# Mutating a nanobody against ribosomal protein L7/L12

The target was ribosomal protein L7/L12 from Streptomyces, possibly a single domain of it: MSDEESTDYYTLLCDDPSHEVMLVNCGPREMDVILAVRKVTGHSLWHSRVLARQAPVTLLGGLCAYRAQSAVAVLQSAGARAEWRQEPEPGEHTAPSH

The starting nanobody, numbered sequentially rather than by an antibody scheme, was: QVQLVESGGGLVQPGGSLRLSCAASGIIFRFNRAGWYRQAPGKQRELVARSKPDGTTTYADSVKGRFTISRDNDKSTVYLQMNSLKPEDTAVYYCNIRQYGGPGGNAQDSWGQGTQVTVSS

In silico complex, binder last:
């Protein structure tokens, strides 16, 4: 089974518009959330800390729904409030308070 | 500051091919959503193709099977290979890069200045 083919069953079933993940706030366990941000985004620890302290912030996007939900689950288990939604088209930005 | 430079447009006969390029500077390309949009005279700008950070792609129905989007993260460049071109593909083609993690909480879009594609005999 090859990741390079992008043919896992969930990817095929999630052929829908891209989604984004928003960190609403870190809650009481900021360092755990910083590590979770690093895990879900792939940024360095330093950039992940910068991102976490910018909450509310859109952390990442271009995801199928399944991957967006999985990222939110990781953030929530670290104590954060996080949400996912379908990405707006360019020129149709919405406020992060969604 | 992000700057986007499109190239590769031109005049081509029906059935011909073109390859568009969009070179980005000032970003770490692999984290961004990249796409091509087009606008014909008198029409609204429309999505043509999108390359997402997770490796997946999206195409407008009118170009499926004829156009292929690809990216080269090392060169910070996104490409659009356009085959079997038709007169209705005539438009200005725009590169779009969406960056995440910016101030204000919203993703931020950057646009190129556009490159003309004309399909005519």
């Amino acid at each position: 089974m090859s990741d390079e083919e992008s043919t896992d069953y969930y990817t095929l079933l999630c052929d829908d518009p891209s989604h984004e993940v928003m960190l609403v706030n870190c809650g009481p366990r900021e360092m755990d959330v910083i590590l979770a941000v690093r895990k879900v985004t792939g940024h360095s620890l330093w950039h992940s800390r910068v991102l976490a302290r910018q909450a509310p912030v859109t952390l990442l996007g271009g995801l199928c729904a399944y991957r967006a939900q999985s990222a939110v689950a990781v953030l929530q288990s670290a104590g954060a409030r996080a949400e996912w939604r379908q990405e707006p088209e360019p020129g149709e930005h919405t406020a992060p308070s969604h | 500051q992000v700057q986007l430079v499109e190239s590769g447009g031109g005049l081509v006969q029906p059935g011909g091919s073109l390859r568009l390029s969009c070179a980005a500077s000032g970003i770490i390309f692999r984290f961004n959503r990249a796409g091509w949009y087009r606008q014909a005279p008198g029409k609204q700008r429309e999505l043509v193709a999108r390359s997402k950070p997770d490796g997946t792609t999206t195409y407008a129905d009118s170009v499926k099977g004829r156009f292929t989007i690809s990216r080269d993260n090392d060169k910070s460049t996104v490409y659009l290979q356009m085959n079997s071109l038709k007169p209705e593909d005539t438009a200005v083609y725009y590169c779009n890069i969406r960056q995440y993690g910016g101030p204000g909480g919203n993703a931020q879009d950057s646009w190129g200045q556009g490159t003309q594609v004309t399909v005519s005999s």

All structures and outcomes described here were computed, and none was measured in an experiment.

## Step 1. P53A/D54N/A107Q

In the nanobody's CDR2, P53 rested against target G62, and D54 grazed target G62, L63, C64 and R67. In CDR3, the backbone of A107 hydrogen-bonded to target H93. Mutating all three produced a large predicted loss. The variant could not be placed reliably on the target, and no single mutation could be blamed.

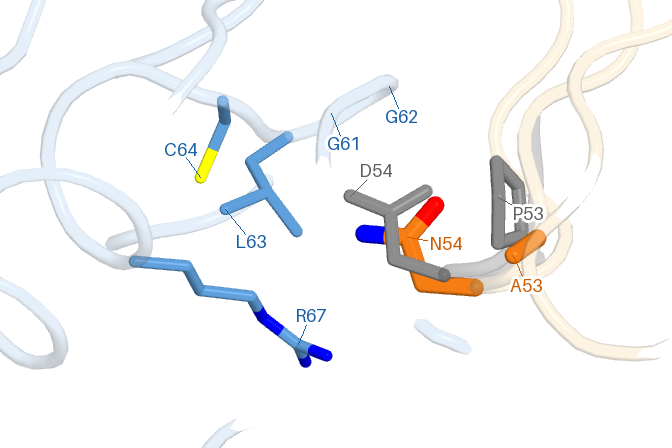
D54N and P53A overlaid on the earlier pose near target G62, L63 and R67, with old side chains gray, new ones orange and target residues blue. Throughout, dashed lines are the polar contacts of just the one model drawn; the text follows the consensus of the predictions, so the two can differ.

## Step 2. Y100E

Y100, in CDR3, lay against target T58, L60, G61 and E87, hydrogen-bonding to E87 and to the backbone of G62. With glutamate in its place, the predicted loss was large, and no dependable binding mode emerged. Glutamate lacks the ring's broad packing surface and would probably bring a negative charge close to target E87.

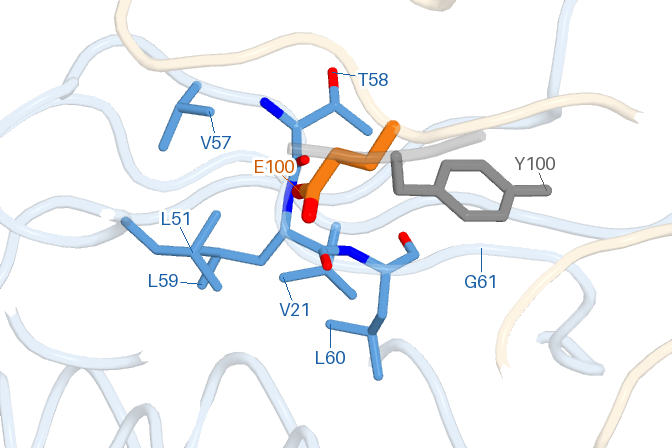
Y100E overlaid on the earlier pose, with target L51 and V57 to G61.

## Step 3. K52T

The CDR2 lysine at position 52 leaned on target G62. Shortening it to threonine brought a predicted gain, and K52T was carried forward. Threonine kept the same contact, so the contacts did not explain the improvement, although a compact side chain may fit this spot more easily than a long, flexible one.

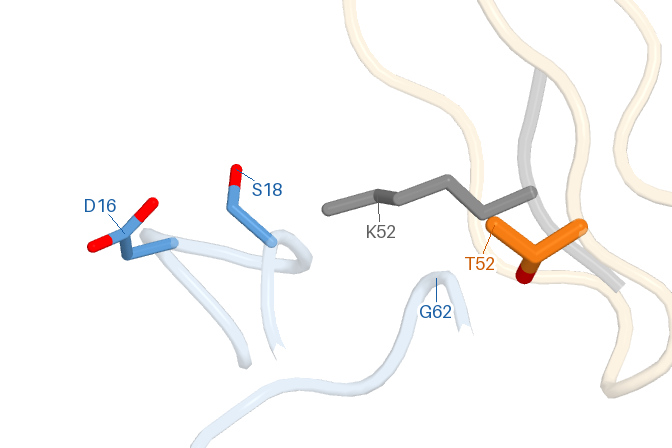
K52T beside target D16, S18 and G62.

## Step 4. Y100R

In the best design so far, Y100 covered the target strand from T58 to G61 and hydrogen-bonded to target E87. Arginine at this position gave a large predicted loss, leaving the complex without a credible arrangement. It could in principle have paired with E87, but a complementary charge apparently could not replace the fit of the ring.

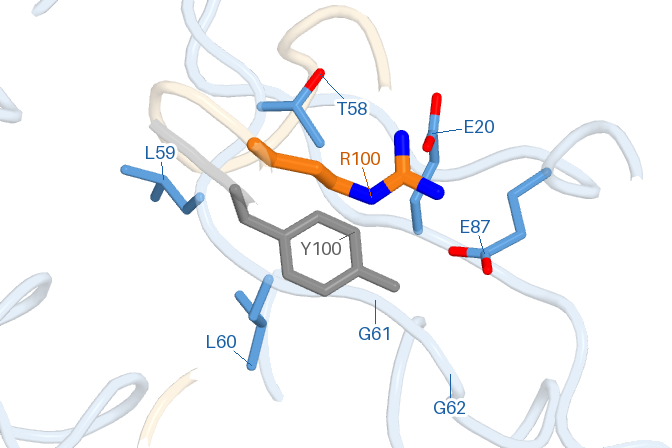
Y100R overlaid on the earlier pose, with target E20, T58 to G62 and E87.

## Step 5. T52F

The nanobody's T52, which sat against target G62, was enlarged to phenylalanine. A large predicted loss followed. F52 reached target P17 as well as G62, but the nanobody shifted. Its own T58 met target P17, while its Y100 gained a hydrogen bond to the backbone of target G62 and lost its packing against target T58. The ring seemed too bulky to fit without disturbing the rest of the interface.

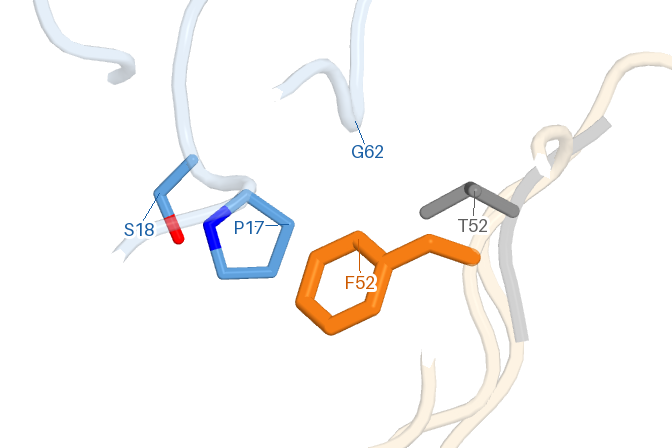
T52F beside target P17, S18 and G62.

## Step 6. R98N

R98, in CDR3, formed a salt bridge with target E87 and a hydrogen bond to the backbone of target P88. Changing it to asparagine led to a large predicted loss, with no trustworthy placement of the nanobody. A short, neutral side chain cannot form that salt bridge and probably could not reach the backbone either.

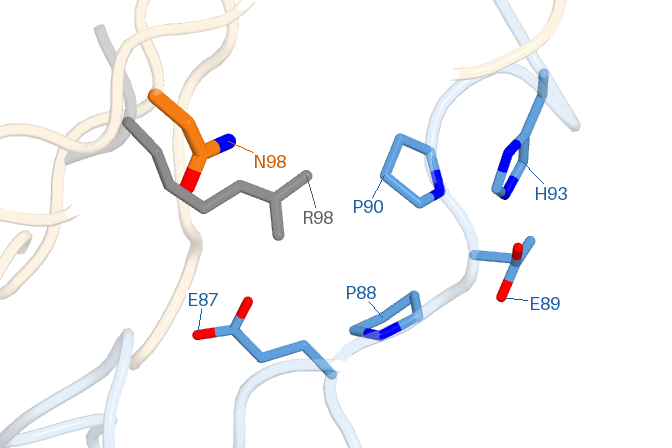
R98N with target E87 to P90 and H93.

## Step 7. G101S

G101 of CDR3 was joined to target T58 by a hydrogen bond between their backbones. Serine here resulted in a predicted loss. S101 hydrogen-bonded to the backbone of target T58, but the backbone-to-backbone pairing was gone, and a new bond from nanobody Y100 to the backbone of target G62 did not compensate. Glycine may let the loop adopt the shape needed to lie along this strand.

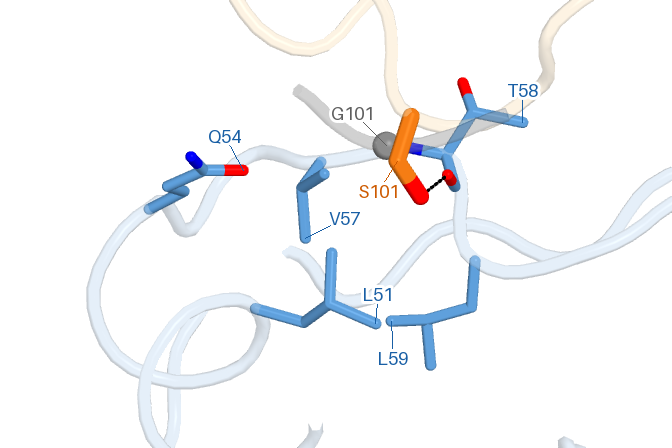
G101S with target L51, Q54 and V57 to L59.

## Step 8. R33E/D54E/G105S

In the best design so far, R33 of CDR1 formed a salt bridge with target E87, and D54 of CDR2 formed one with target R67. The backbone of G105, in CDR3, hydrogen-bonded to target T58. The combined mutations caused a large predicted loss, and the binding mode became uncertain. Repulsion between the new E33 and target E87 was a plausible cause, though it was not tested separately.

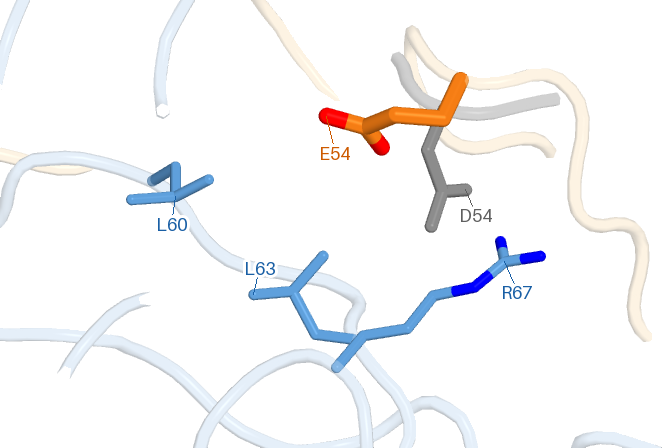
D54E overlaid on the earlier pose, with target L60, L63 and R67.

## Step 9. Y100M

Methionine replaced nanobody Y100, whose contacts spanned target T58 to G61 and included the hydrogen bond to E87. The outcome was a large predicted loss, with no reliable model of the complex. Methionine is hydrophobic and adaptable, but it has neither a flat ring nor a hydroxyl, which suggested that nonpolar character alone was insufficient.

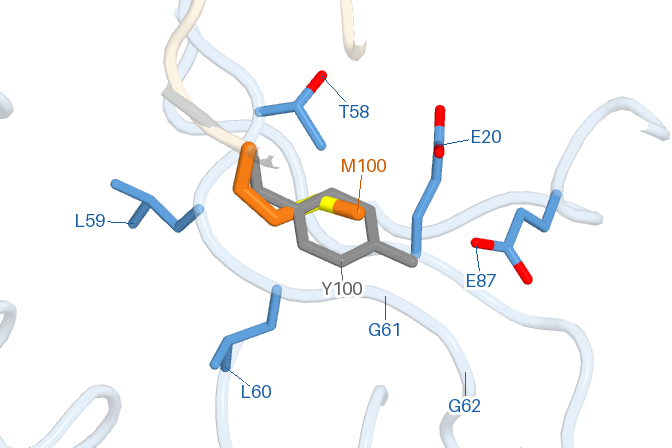
Y100M with target E20, T58 to G62 and E87.

## Step 10. Y100L

The same tyrosine, lying along the target strand and bonded to target E87, was changed to leucine. This amounted to a large predicted loss, and the nanobody found no well-defined position. Shorter and branched, leucine presumably covered the strand poorly, and its side chain could offer E87 no hydrogen bond.

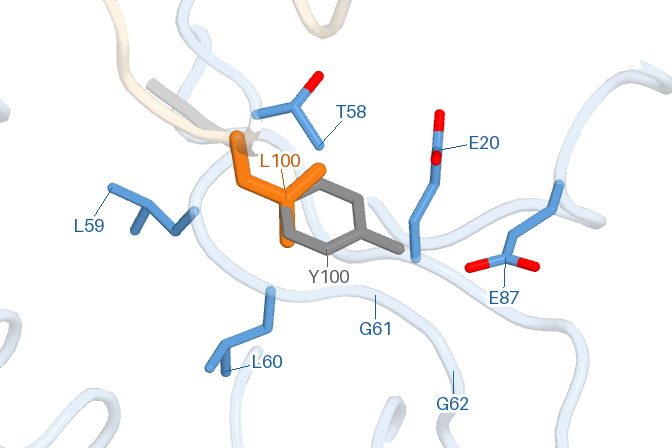
Y100L with target E20, T58 to G62 and E87.

## Step 11. F31Y/D54N/N96L

F31 of CDR1 nestled against target G42 and H43, D54 of CDR2 paired with target R67, and N96 of CDR3 rested on target P90. Together, the mutations gave a predicted loss. Y31 retained only H43, N54 gave up the salt bridge and merely brushed target L63, and L96 scarcely reached P90. Nanobody D109 also lost its contact with P90. Looser packing at several points may have been responsible, but the contributions could not be separated.

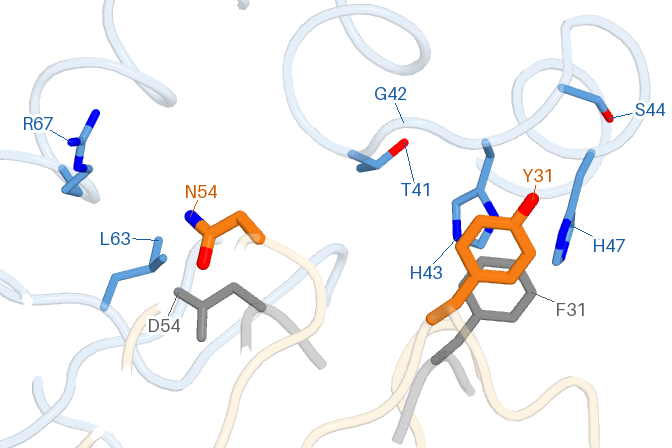
F31Y and D54N with target T41 to S44, H47, L63 and R67.

## Step 12. I28D/D54N/R98V

I28, in CDR1, only skimmed target H47. Nanobody D54 held its salt bridge to target R67, and R98 engaged target E87 and the P88 backbone. This combination registered as a predicted loss. D28 made no lasting contact, N54 lightly touched target L63, and V98 hardly met E87, while the nanobody's T58 gained a contact with target P17. Losing the arginine's interactions was a likely contributor, consistent with step 6, although the loss here was smaller.

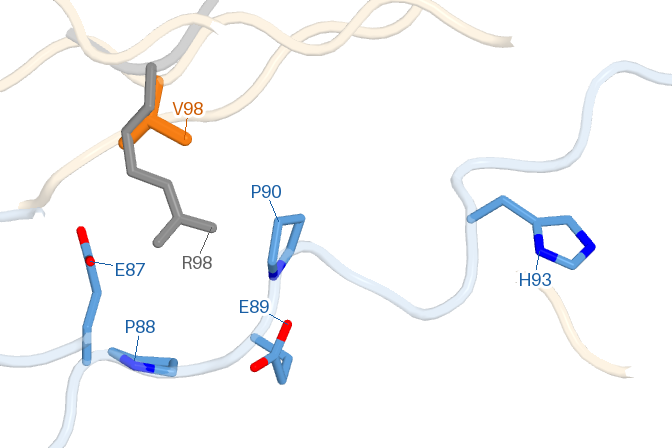
R98V with target E87 to P90 and H93.

## Step 13. D54G

D54, the CDR2 partner of target R67, was changed on its own to glycine. The result was a predicted gain, and D54G joined K52T in the best design so far. G54 had no persistent contact with the target, so the improvement came despite the removal of a salt bridge. The contacts offered no explanation, but glycine may have eased the CDR2 turn, and exposed salt bridges often contribute little.

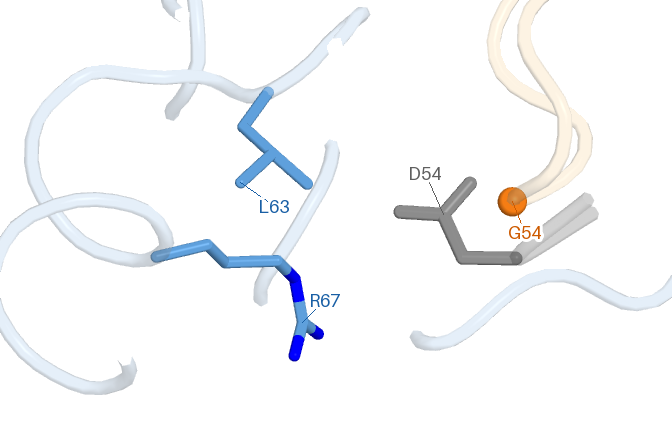
D54G near target L63 and R67.

## Step 14. G55S/Y100R/G105H

G55, in CDR2, had no regular contact with the target. In CDR3, Y100 lay against target T58, L60, G61 and E87 and hydrogen-bonded to E87, while the G105 backbone bonded to target T58. Replacing all three brought a large predicted loss and left the nanobody's placement unresolved. Y100R had done the same alone in step 4, so it may have been sufficient, and little could be learned about the other mutations.

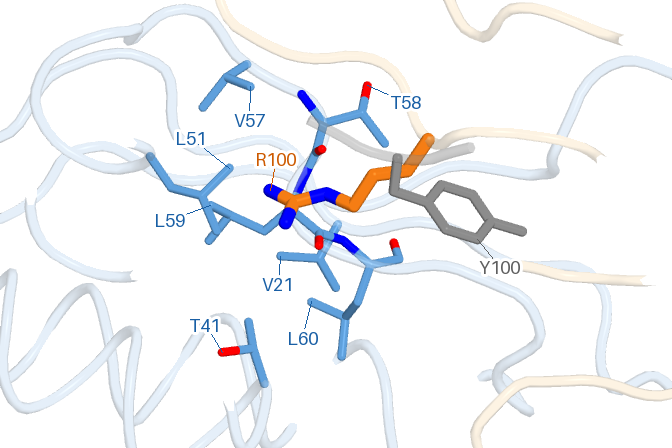
Y100R overlaid on the earlier pose, with target T41, L51 and V57 to L60.

## Step 15. P53K/Y100K/G102F

By this stage P53 of CDR2 only grazed target G61. In CDR3, Y100 retained its contacts with the target strand and E87, and the G102 backbone hydrogen-bonded to target Q54. The predicted loss from this set was large, and no convincing complex was obtained. Removal of the tyrosine was the likeliest cause, given the earlier substitutions there, although the lysine was never tested alone.

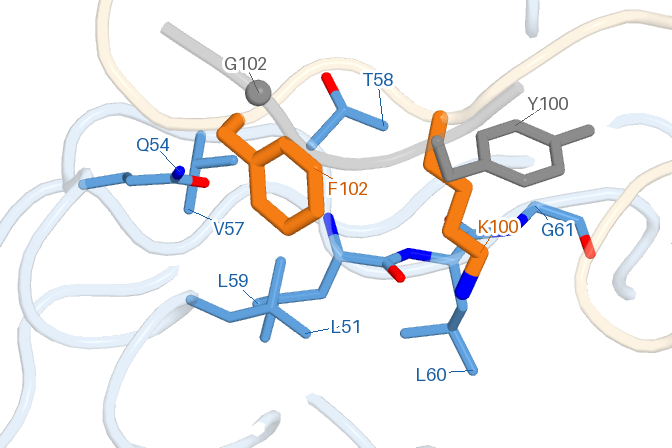
Y100K and G102F overlaid on the earlier pose, with target L51, Q54 and V57 to G61.

## Step 16. T56S/G102M/Q108R

T56 of CDR2 rested against target P17. In CDR3, G102 made its backbone hydrogen bond to target Q54, and Q108 had no stable contact. Changing the three yielded a predicted gain, and all were retained. S56 still met P17, M102 exchanged the hydrogen bond for light contact with target Q54 and V57, and R108 remained unengaged. Methionine may have added a little nonpolar contact, or arginine may have complemented the acidic target from a distance, but no mutation could be credited individually.

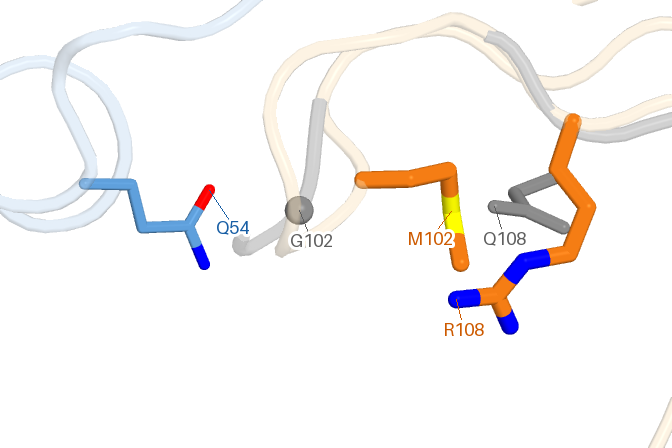
G102M and Q108R with target Q54.

## The resulting design and the target's preferences

The best design overall carried K52T/D54G/T56S/G102M/Q108R. It showed a large predicted gain over the starting nanobody, and its interface was modelled with confidence.

Its sequence was: QVQLVESGGGLVQPGGSLRLSCAASGIIFRFNRAGWYRQAPGKQRELVARSTPGGSTTYADSVKGRFTISRDNDKSTVYLQMNSLKPEDTAVYYCNIRQYGMPGGNARDSWGQGTQVTVSS

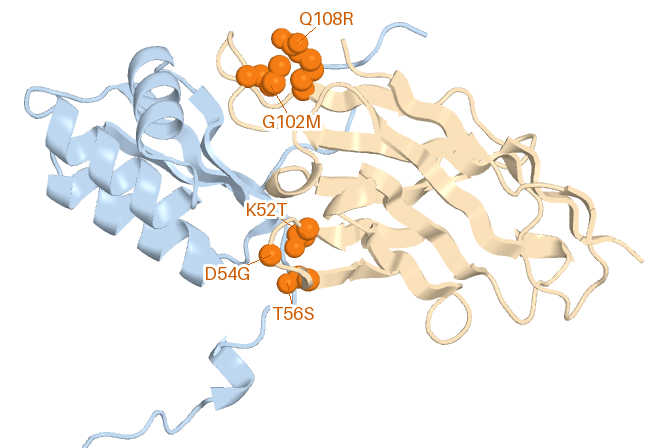
The whole final complex, with the target pale blue, the nanobody pale orange and side chains that differ from the start as orange spheres.

The predictions favored a CDR3 laid along the target strand from T58 to G61. Tyrosine was preferred at nanobody position 100, where it combined ring packing with a hydrogen bond to target E87, although no other aromatic residue was tried. Glycine was preferred over serine at position 101 for backbone pairing with target T58. Nanobody G105 paired with the same residue but was never mutated alone.

The target's acidic loop was matched by positive side chains, with nanobody R33 and R98 at E87 and R50 at E89. Nanobody Y37, D109 and W111 surrounded target P90, and F31 covered target G42 and H43. Of these positions, only 98 was tested in isolation. In CDR2, the predictions favored compact residues: threonine at 52, against target P17 and G62, and glycine at 54, even at the expense of the salt bridge to target R67.

The predictions argued against charged or aliphatic replacements for nanobody Y100, a short neutral residue at 98, a bulky ring at 52 and, less directly, negative charge facing target E87. Every predicted gain came from the margins of the interface and left its central side chains in place.